User: What surface of the target, a DUF4440 domain-containing protein from Gammaproteobacteria, does this 75-residue minibinder cover?

Target: MDIFREIESLEMELVDPGTRKDAARLQELLSDEFLEFGSSGVVIRKSDVLDSANTPSTTTYQLSDFKFKSLGNEHILVTYRSIKSPREIAYRSSVWVKQDGRWQMLHHQSTVVT

Starting binder: MTLEETKERLKELADIYFEYYANGFKGQTNEKFFEMRRKANVLYAEFLKLKAEQGDKDNEDSLYIYEFLSGLQPA

Computed backbone of the complex, before any changes:
């Protein structure tokens, strides 16, 4: 599997409801340095994502328009469009880093399209 | 709490959230966001439990609440 398709698959996995309830898998997929700037102006850290894993959610995502840029060895910028249920459209970016033989999300940001 | 009471509590939180949303989240903080998320998640767990026990299928109130809860999801 090429690296860009691997990153796309990991992005798809991170929005899966099963993954979002799986704290052990989230630990594997997120860097300890993970930081997110959410569209509501809040700052989200790895611990916030892990604390959310025990929470019921009906939120779904449809992701499209994936684009990739290599930022150097083992650093990838990915951008894409999302529809967050029921109707929120956003453009999203993530930086993925390969650490200890696995890809982890280092950073995420979203901008809601109004 | 009853199903109706739980729905009403969730709608009260949703009204506050959507007022923030309408004002571009002016004045929002991490503390306010995660406190509201914590309260909403407790109520939503109770709402799902009661809905399952009663077989309630009312989708209109559910849509407003679901839109609110989706807005509280990080990412």
């Amino acid at each position: 599997m090429d690296i860009f398709r691997e990153i796309e698959s990991l992005e798809m996995e991170l929005v899966d409801p099963g993954t979002r309830k799986d704290a052990a898998r989230l630990q594997e997929l997120l860097s300890d340095e993970f930081l997110e700037f959410g569209s509501s102006g809040v700052v989200i850290r790895k611990s916030d994502v892990l604390d959310s894993a025990n929470t019921p959610s009906t939120t779904t995502y449809q992701l499209s328009d994936f684009k990739f840029k290599s930022l150097g060895n083992e650093h990838i910028l990915v951008t894409y469009r999302s529809i967050k249920s029921p109707r929120e459209i956003a453009y999203r970016s993530s930086v993925w880093v390969k650490q200890d033989g696995r890809w982890q999300m280092l950073h995420h940001q979203s901008t809601v399209v109004t | 709490m009853t199903l109706e009471e739980t729905k009403e509590r969730l709608k009260e939180l949703a009204d506050i959230y959507f007022e923030y949303y309408a004002n571009g989240f002016k004045g929002q903080t991490n503390e306010k966001f995660f406190e509201m998320r914590r309260k909403a998640n407790v109520l939503y767990a109770e709402f799902l439990k009661l809905k399952a026990e009663q077989g309630d299928k009312d989708n209109e109130d559910s849509l407003y609440i679901y839109e609110f809860l989706s807005g509280l999801q990080p990412a």

Expert: It covers strand residues V42 to I44, the neighboring S40, helix residues D48 and S52, and the loops around P56 and P86. The binder uses mainly its second and third helices, while its C-terminal tail reaches target R20 and E36. Every structure and binding outcome discussed here is a computational prediction, not a measurement.

User: The first round is A75L, at the tip of the tail. What happens?

Expert: Predicted binding is much stronger. A75 offers only backbone hydrogen bonds, to target E36 and K84. Leucine nestles among target L14, R20, F34, V49 and H108, while its backbone bonds to E36, Y61 and R92. Filling this largely hydrophobic pocket probably outweighs the hydrogen bonds lost by binder R37 and N41. This variant becomes the template, the best design so far, on which further mutations are made.

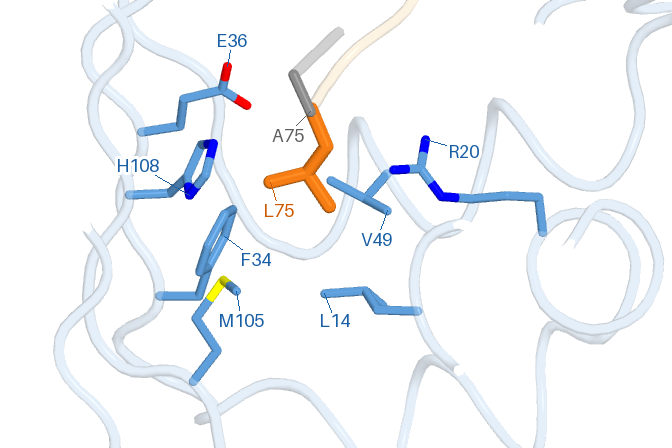
A75L with target L14, R20, F34, E36, V49 and H108, showing the old side chain in gray, the new in orange and target residues in blue. The close-ups each come from a single predicted structure, whose polar contacts are dashed; the text goes by what most predictions agree on, which may be fewer bonds.

User: What about N41T, in helix 2?

Expert: It is predicted to be neutral. Threonine rests against target T55 just as asparagine does, so either small polar residue seems to serve. Binder Y66 gains contacts with target T58 and S85, without evident benefit. The template keeps N41.

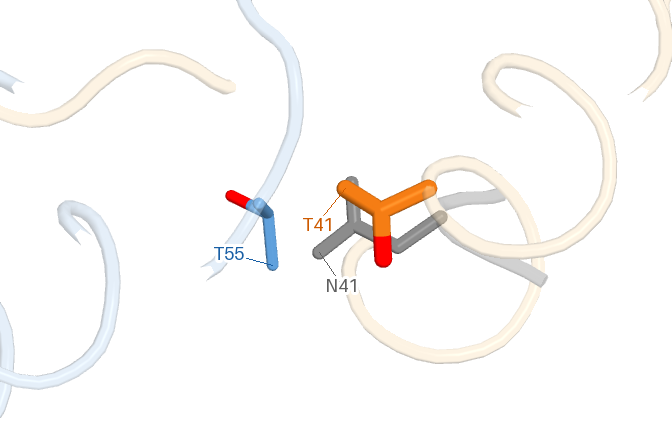
N41T beside target T55.

User: And L69Y, in helix 3?

Expert: Predicted affinity increases. Leucine has no consistent partner, whereas the longer tyrosine reaches target P56, and aromatic rings often sit well against proline. Binder A45, L48 and Y66 also gain contacts with target P56, T58 and P86, respectively, suggesting a closer fit along these loops. L69Y joins the template.

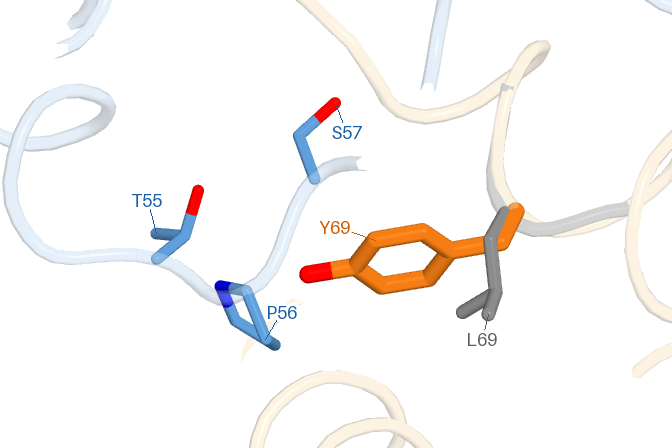
L69Y with target T55, P56 and S57.

User: How does N30L, in helix 2, fare?

Expert: Predicted affinity is far lower. Asparagine touches target V43 and hydrogen-bonds to its backbone, while leucine only leans against V42. A hydrocarbon side chain cannot satisfy a strand's polar backbone, which likely explains much of the cost. Binder R37 also loses its bond to target T55. N30 stays.

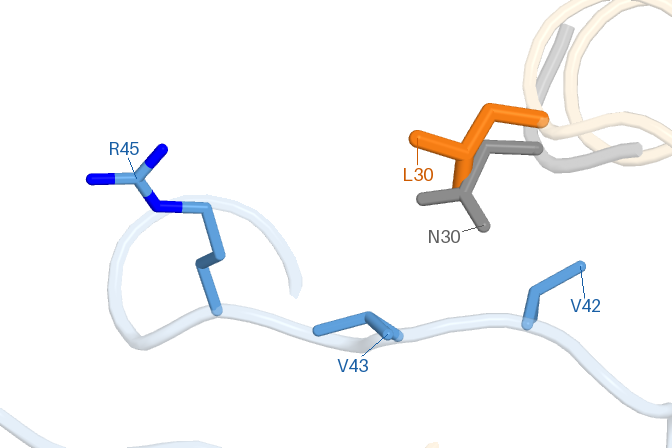
N30L with target V42, V43 and R45.

User: The next round pairs F25L and T29V, in the loop before helix 2. What is the result?

Expert: The predicted effect is strongly negative. In the template, F25 lies against target S40 and T29 grazes V42. The variant cannot be placed reliably on the target, so its contacts are unknown and neither mutation can be singled out. Neither is kept.

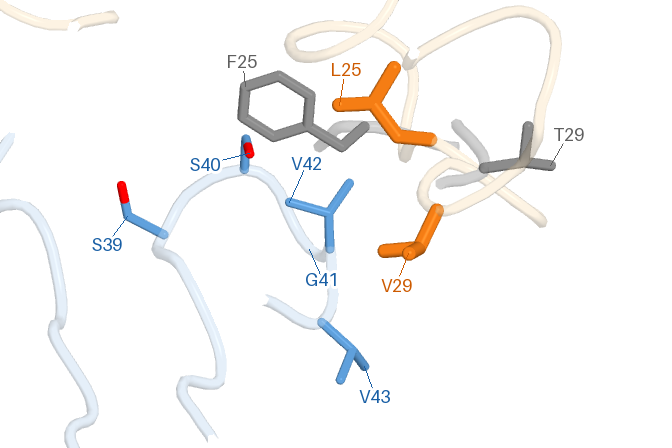
F25L and T29V near target S39 to V43, with the variant laid onto the template's pose.

User: What does P74L do in the tail?

Expert: Predicted affinity is about unchanged. Both residues contact target I44 and form a backbone hydrogen bond to R20, while leucine trades target V49 and S52 for D48. The shared contacts may explain the tolerance. The template retains proline.

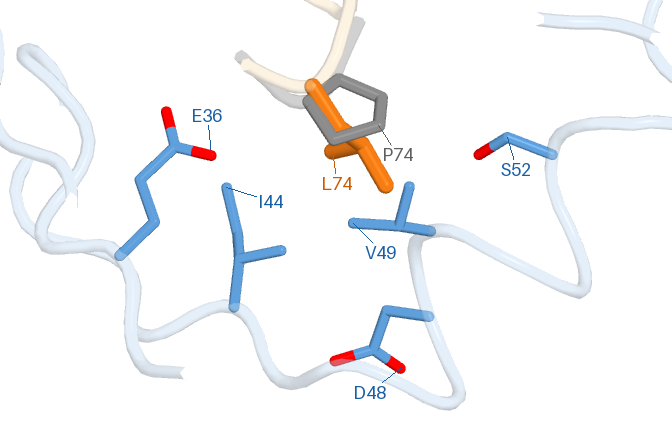
P74L with target I44, D48, V49 and S52.

User: And F25Y in the loop, together with F33L in helix 2?

Expert: Predicted binding is much weaker. Position 25 goes from resting against target S40 to hydrogen-bonding with its backbone and touching G41. Position 33 still meets target V42. Elsewhere, binder R38 gains a salt bridge to target D51, but binder Y44 loses P56 and T58, and N30 stops packing against V43. The binder may be shifting unfavorably, though this round cannot separate the mutations. Both are dropped.

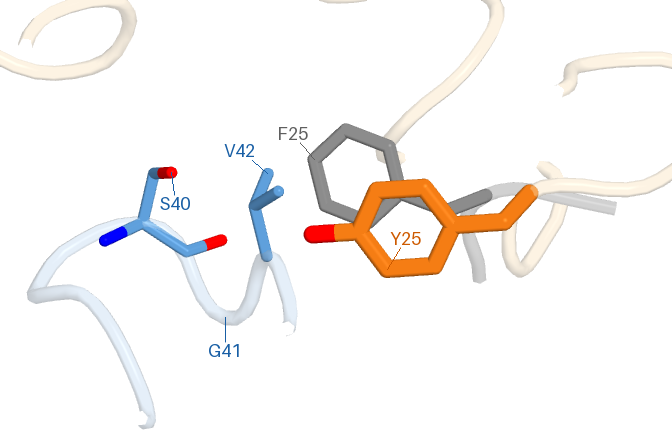
F25Y with target S40, G41 and V42, with the old binder laid onto the new pose.

User: What follows from L48F, in helix 2?

Expert: Predicted affinity decreases sharply. Leucine sits against target T58, and with phenylalanine no dependable binding arrangement emerges. That leaves no new contacts to explain the loss. L48 remains.

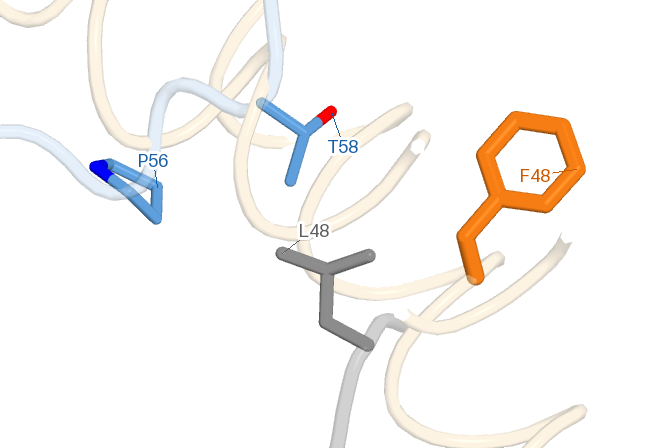
L48F near target P56 and T58, with the variant laid onto the template's pose.

User: Back at the tail, how does L75D do?

Expert: It is predicted to be strongly deleterious. Aspartate gives up leucine's pocket contacts and the backbone bonds to target Y61 and R92. It keeps the bond to target E36 but brings a negative charge close to that acid. Lost packing and repulsion plausibly both contribute, and the template keeps L75.

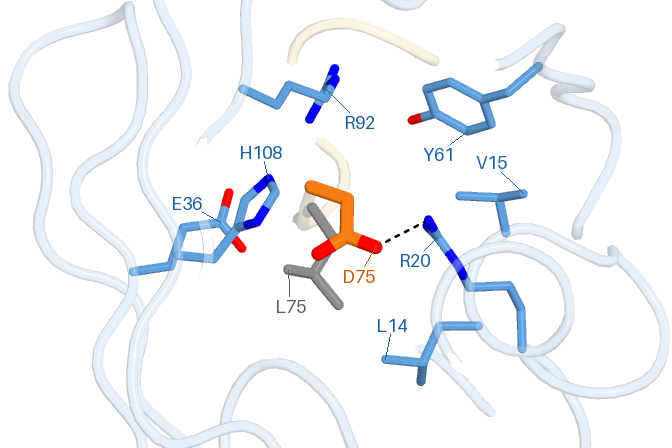
L75D with target L14, R20, E36, Y61, R92 and H108.

User: What about E67K, in helix 3?

Expert: Predicted binding is far weaker. Glutamate lies against target P86 and forms a salt bridge with R87, while the positively charged lysine finds no lasting partner. Binder D58 pairs with R87 instead, but binder N30, N41 and Y44 lose packing, so the charge reversal appears to unsettle the wider interface. E67 stays.

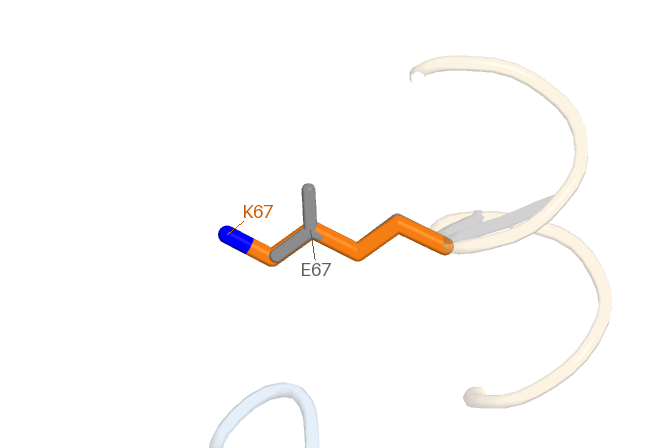
E67K, with the old binder laid onto the new pose and no target residue near enough to draw.

User: This round combines Q28F, in the loop, with N41T. How does it turn out?

Expert: Predicted affinity is higher. Q28 touches target V42, whereas F28 lies against S40, and binder F34 now reaches V42. T41 keeps target T55 but lets go of P56. Since N41T alone is neutral on an earlier template, the aromatic ring is a plausible contributor, but Q28F is not isolated here. Both mutations enter the template.

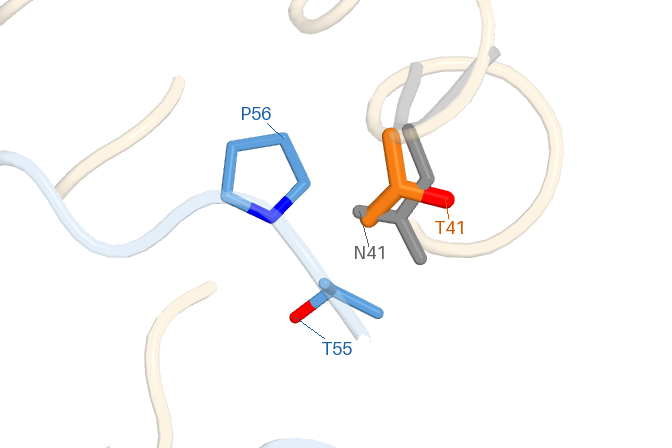
N41T with target T55 and P56.

User: What happens with F28S and F33L together?

Expert: The predicted effect is negative. The small serine only brushes target S40, where phenylalanine makes steady contact, and L33 still meets V42. Both mutations shrink side chains over this patch, which may loosen the fit, but their shares are unclear. The template is unchanged.

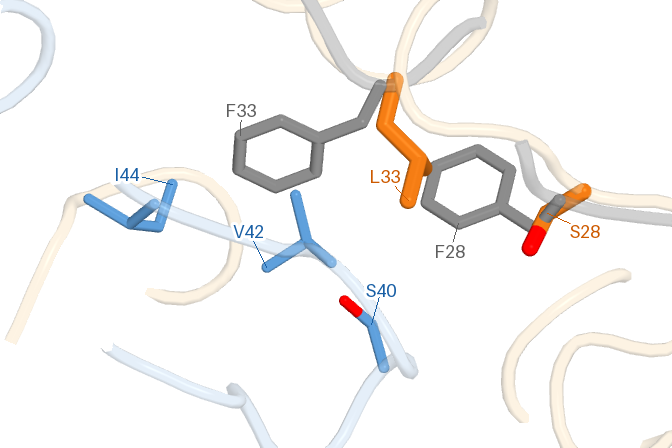
F28S and F33L with target S40, V42 and I44.

User: And L75E?

Expert: Predicted affinity decreases. Glutamate forms salt bridges with target K84 and R92 and a hydrogen bond to S110. However, it loses leucine's packing against target R20, F34 and H108, and approaches the acidic E36 and E88. The new polar partners apparently fail to repay those costs, so leucine stays.

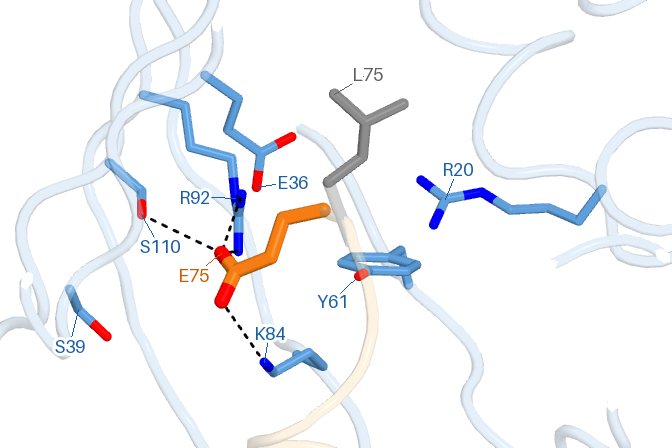
L75E with target R20, E36, K84, R92 and S110.

User: What does F33L do by itself?

Expert: Predicted binding is weaker. Leucine still touches target V42, but binder N30 and F34 lose their packing against V43 and V42, and binder R37 loses its bond to T55. The larger ring may help seat helix 2. This mutation could therefore account for some or all of the loss seen alongside F28S. F33 is retained.

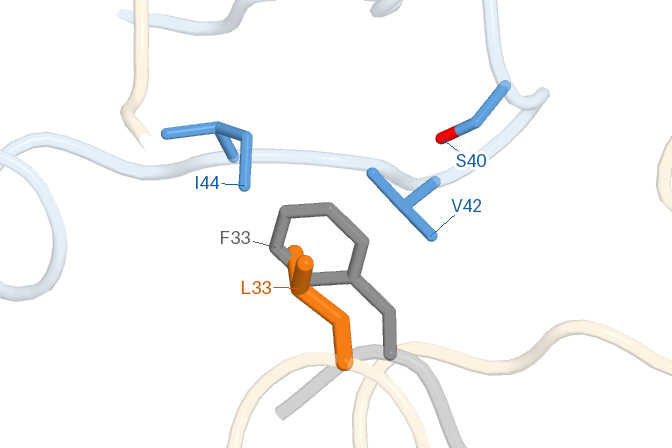
F33L with target S40, V42 and I44.

User: How about Y21N, in helix 1, with E67L?

Expert: The pair is predicted to be deleterious. Y21 skims target V112 and T114, while asparagine makes no regular contact. L67 has only a glancing contact with target P86 and cannot form the salt bridge to R87. Losing that bridge is a likely cause, consistent with E67K, although Y21N may contribute. Neither is carried forward.

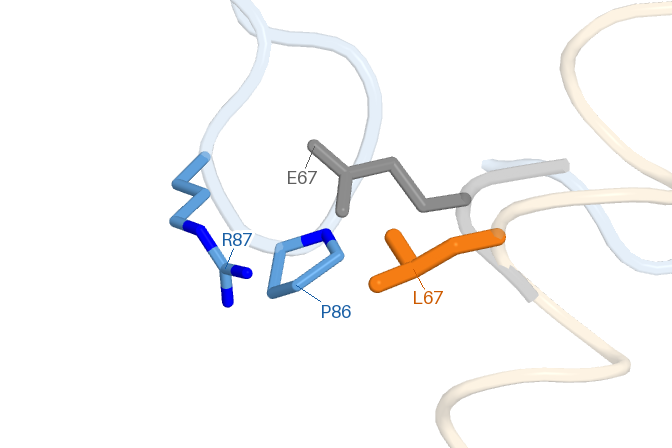
E67L with target P86 and R87.

User: What is the outcome of L48Y?

Expert: Predicted binding is about the same. Tyrosine contacts target T58 as leucine does, and binder A45 regains target P56. An aromatic ring can evidently fit, so bulk alone does not explain the L48F result, which comes from an earlier template. L48 stays.

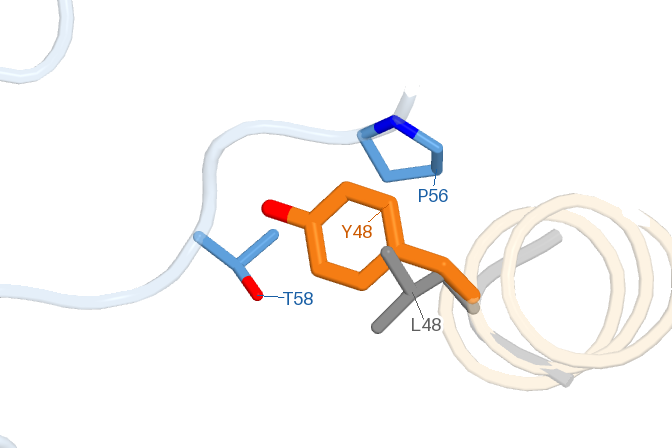
L48Y with target P56 and T58.

User: Which design ranks best overall?

Expert: The one carrying Q28F, N41T, L69Y and A75L, whose predicted binding is much stronger than that of the start and whose interface is modelled with confidence.

Its sequence: MTLEETKERLKELADIYFEYYANGFKGFTNEKFFEMRRKATVLYAEFLKLKAEQGDKDNEDSLYIYEFYSGLQPL

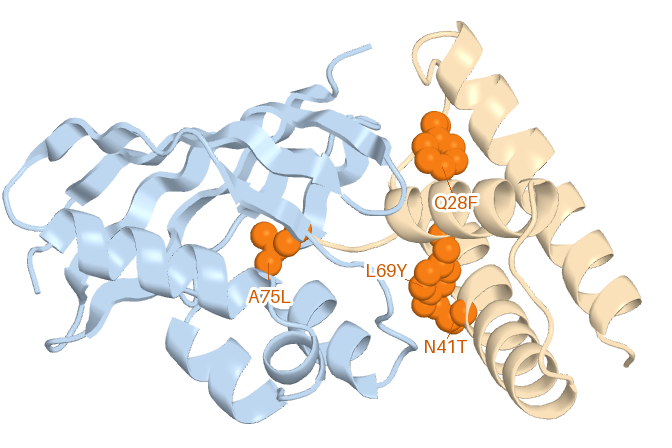
The whole final complex, with the target pale blue, the binder pale orange and side chains that differ from the start as orange spheres.

User: So what does this target want from a binder?

Expert: The predictions favor a hydrophobic leucine at binder position 75, in the pocket by target R20, F34 and H108, with its backbone bonded to E36, Y61 and R92. They favor aromatic rings at binder 69, against target P56, and at 33, against V42. Phenylalanines at 25 and 28, over target S40, also look useful, though that evidence comes from paired mutations. Among polar contacts, they favor asparagine at 30 for the backbone of target V43 and glutamate at 67 for target R87.

Binder positions 41 and 74 tolerate the substitutions tried, while 48 gives mixed results. The predictions argue against an acid at 75 beside target E36, a positive charge at 67, a smaller side chain at 33, and replacing the hydrogen bond at 30 with hydrophobic contact alone.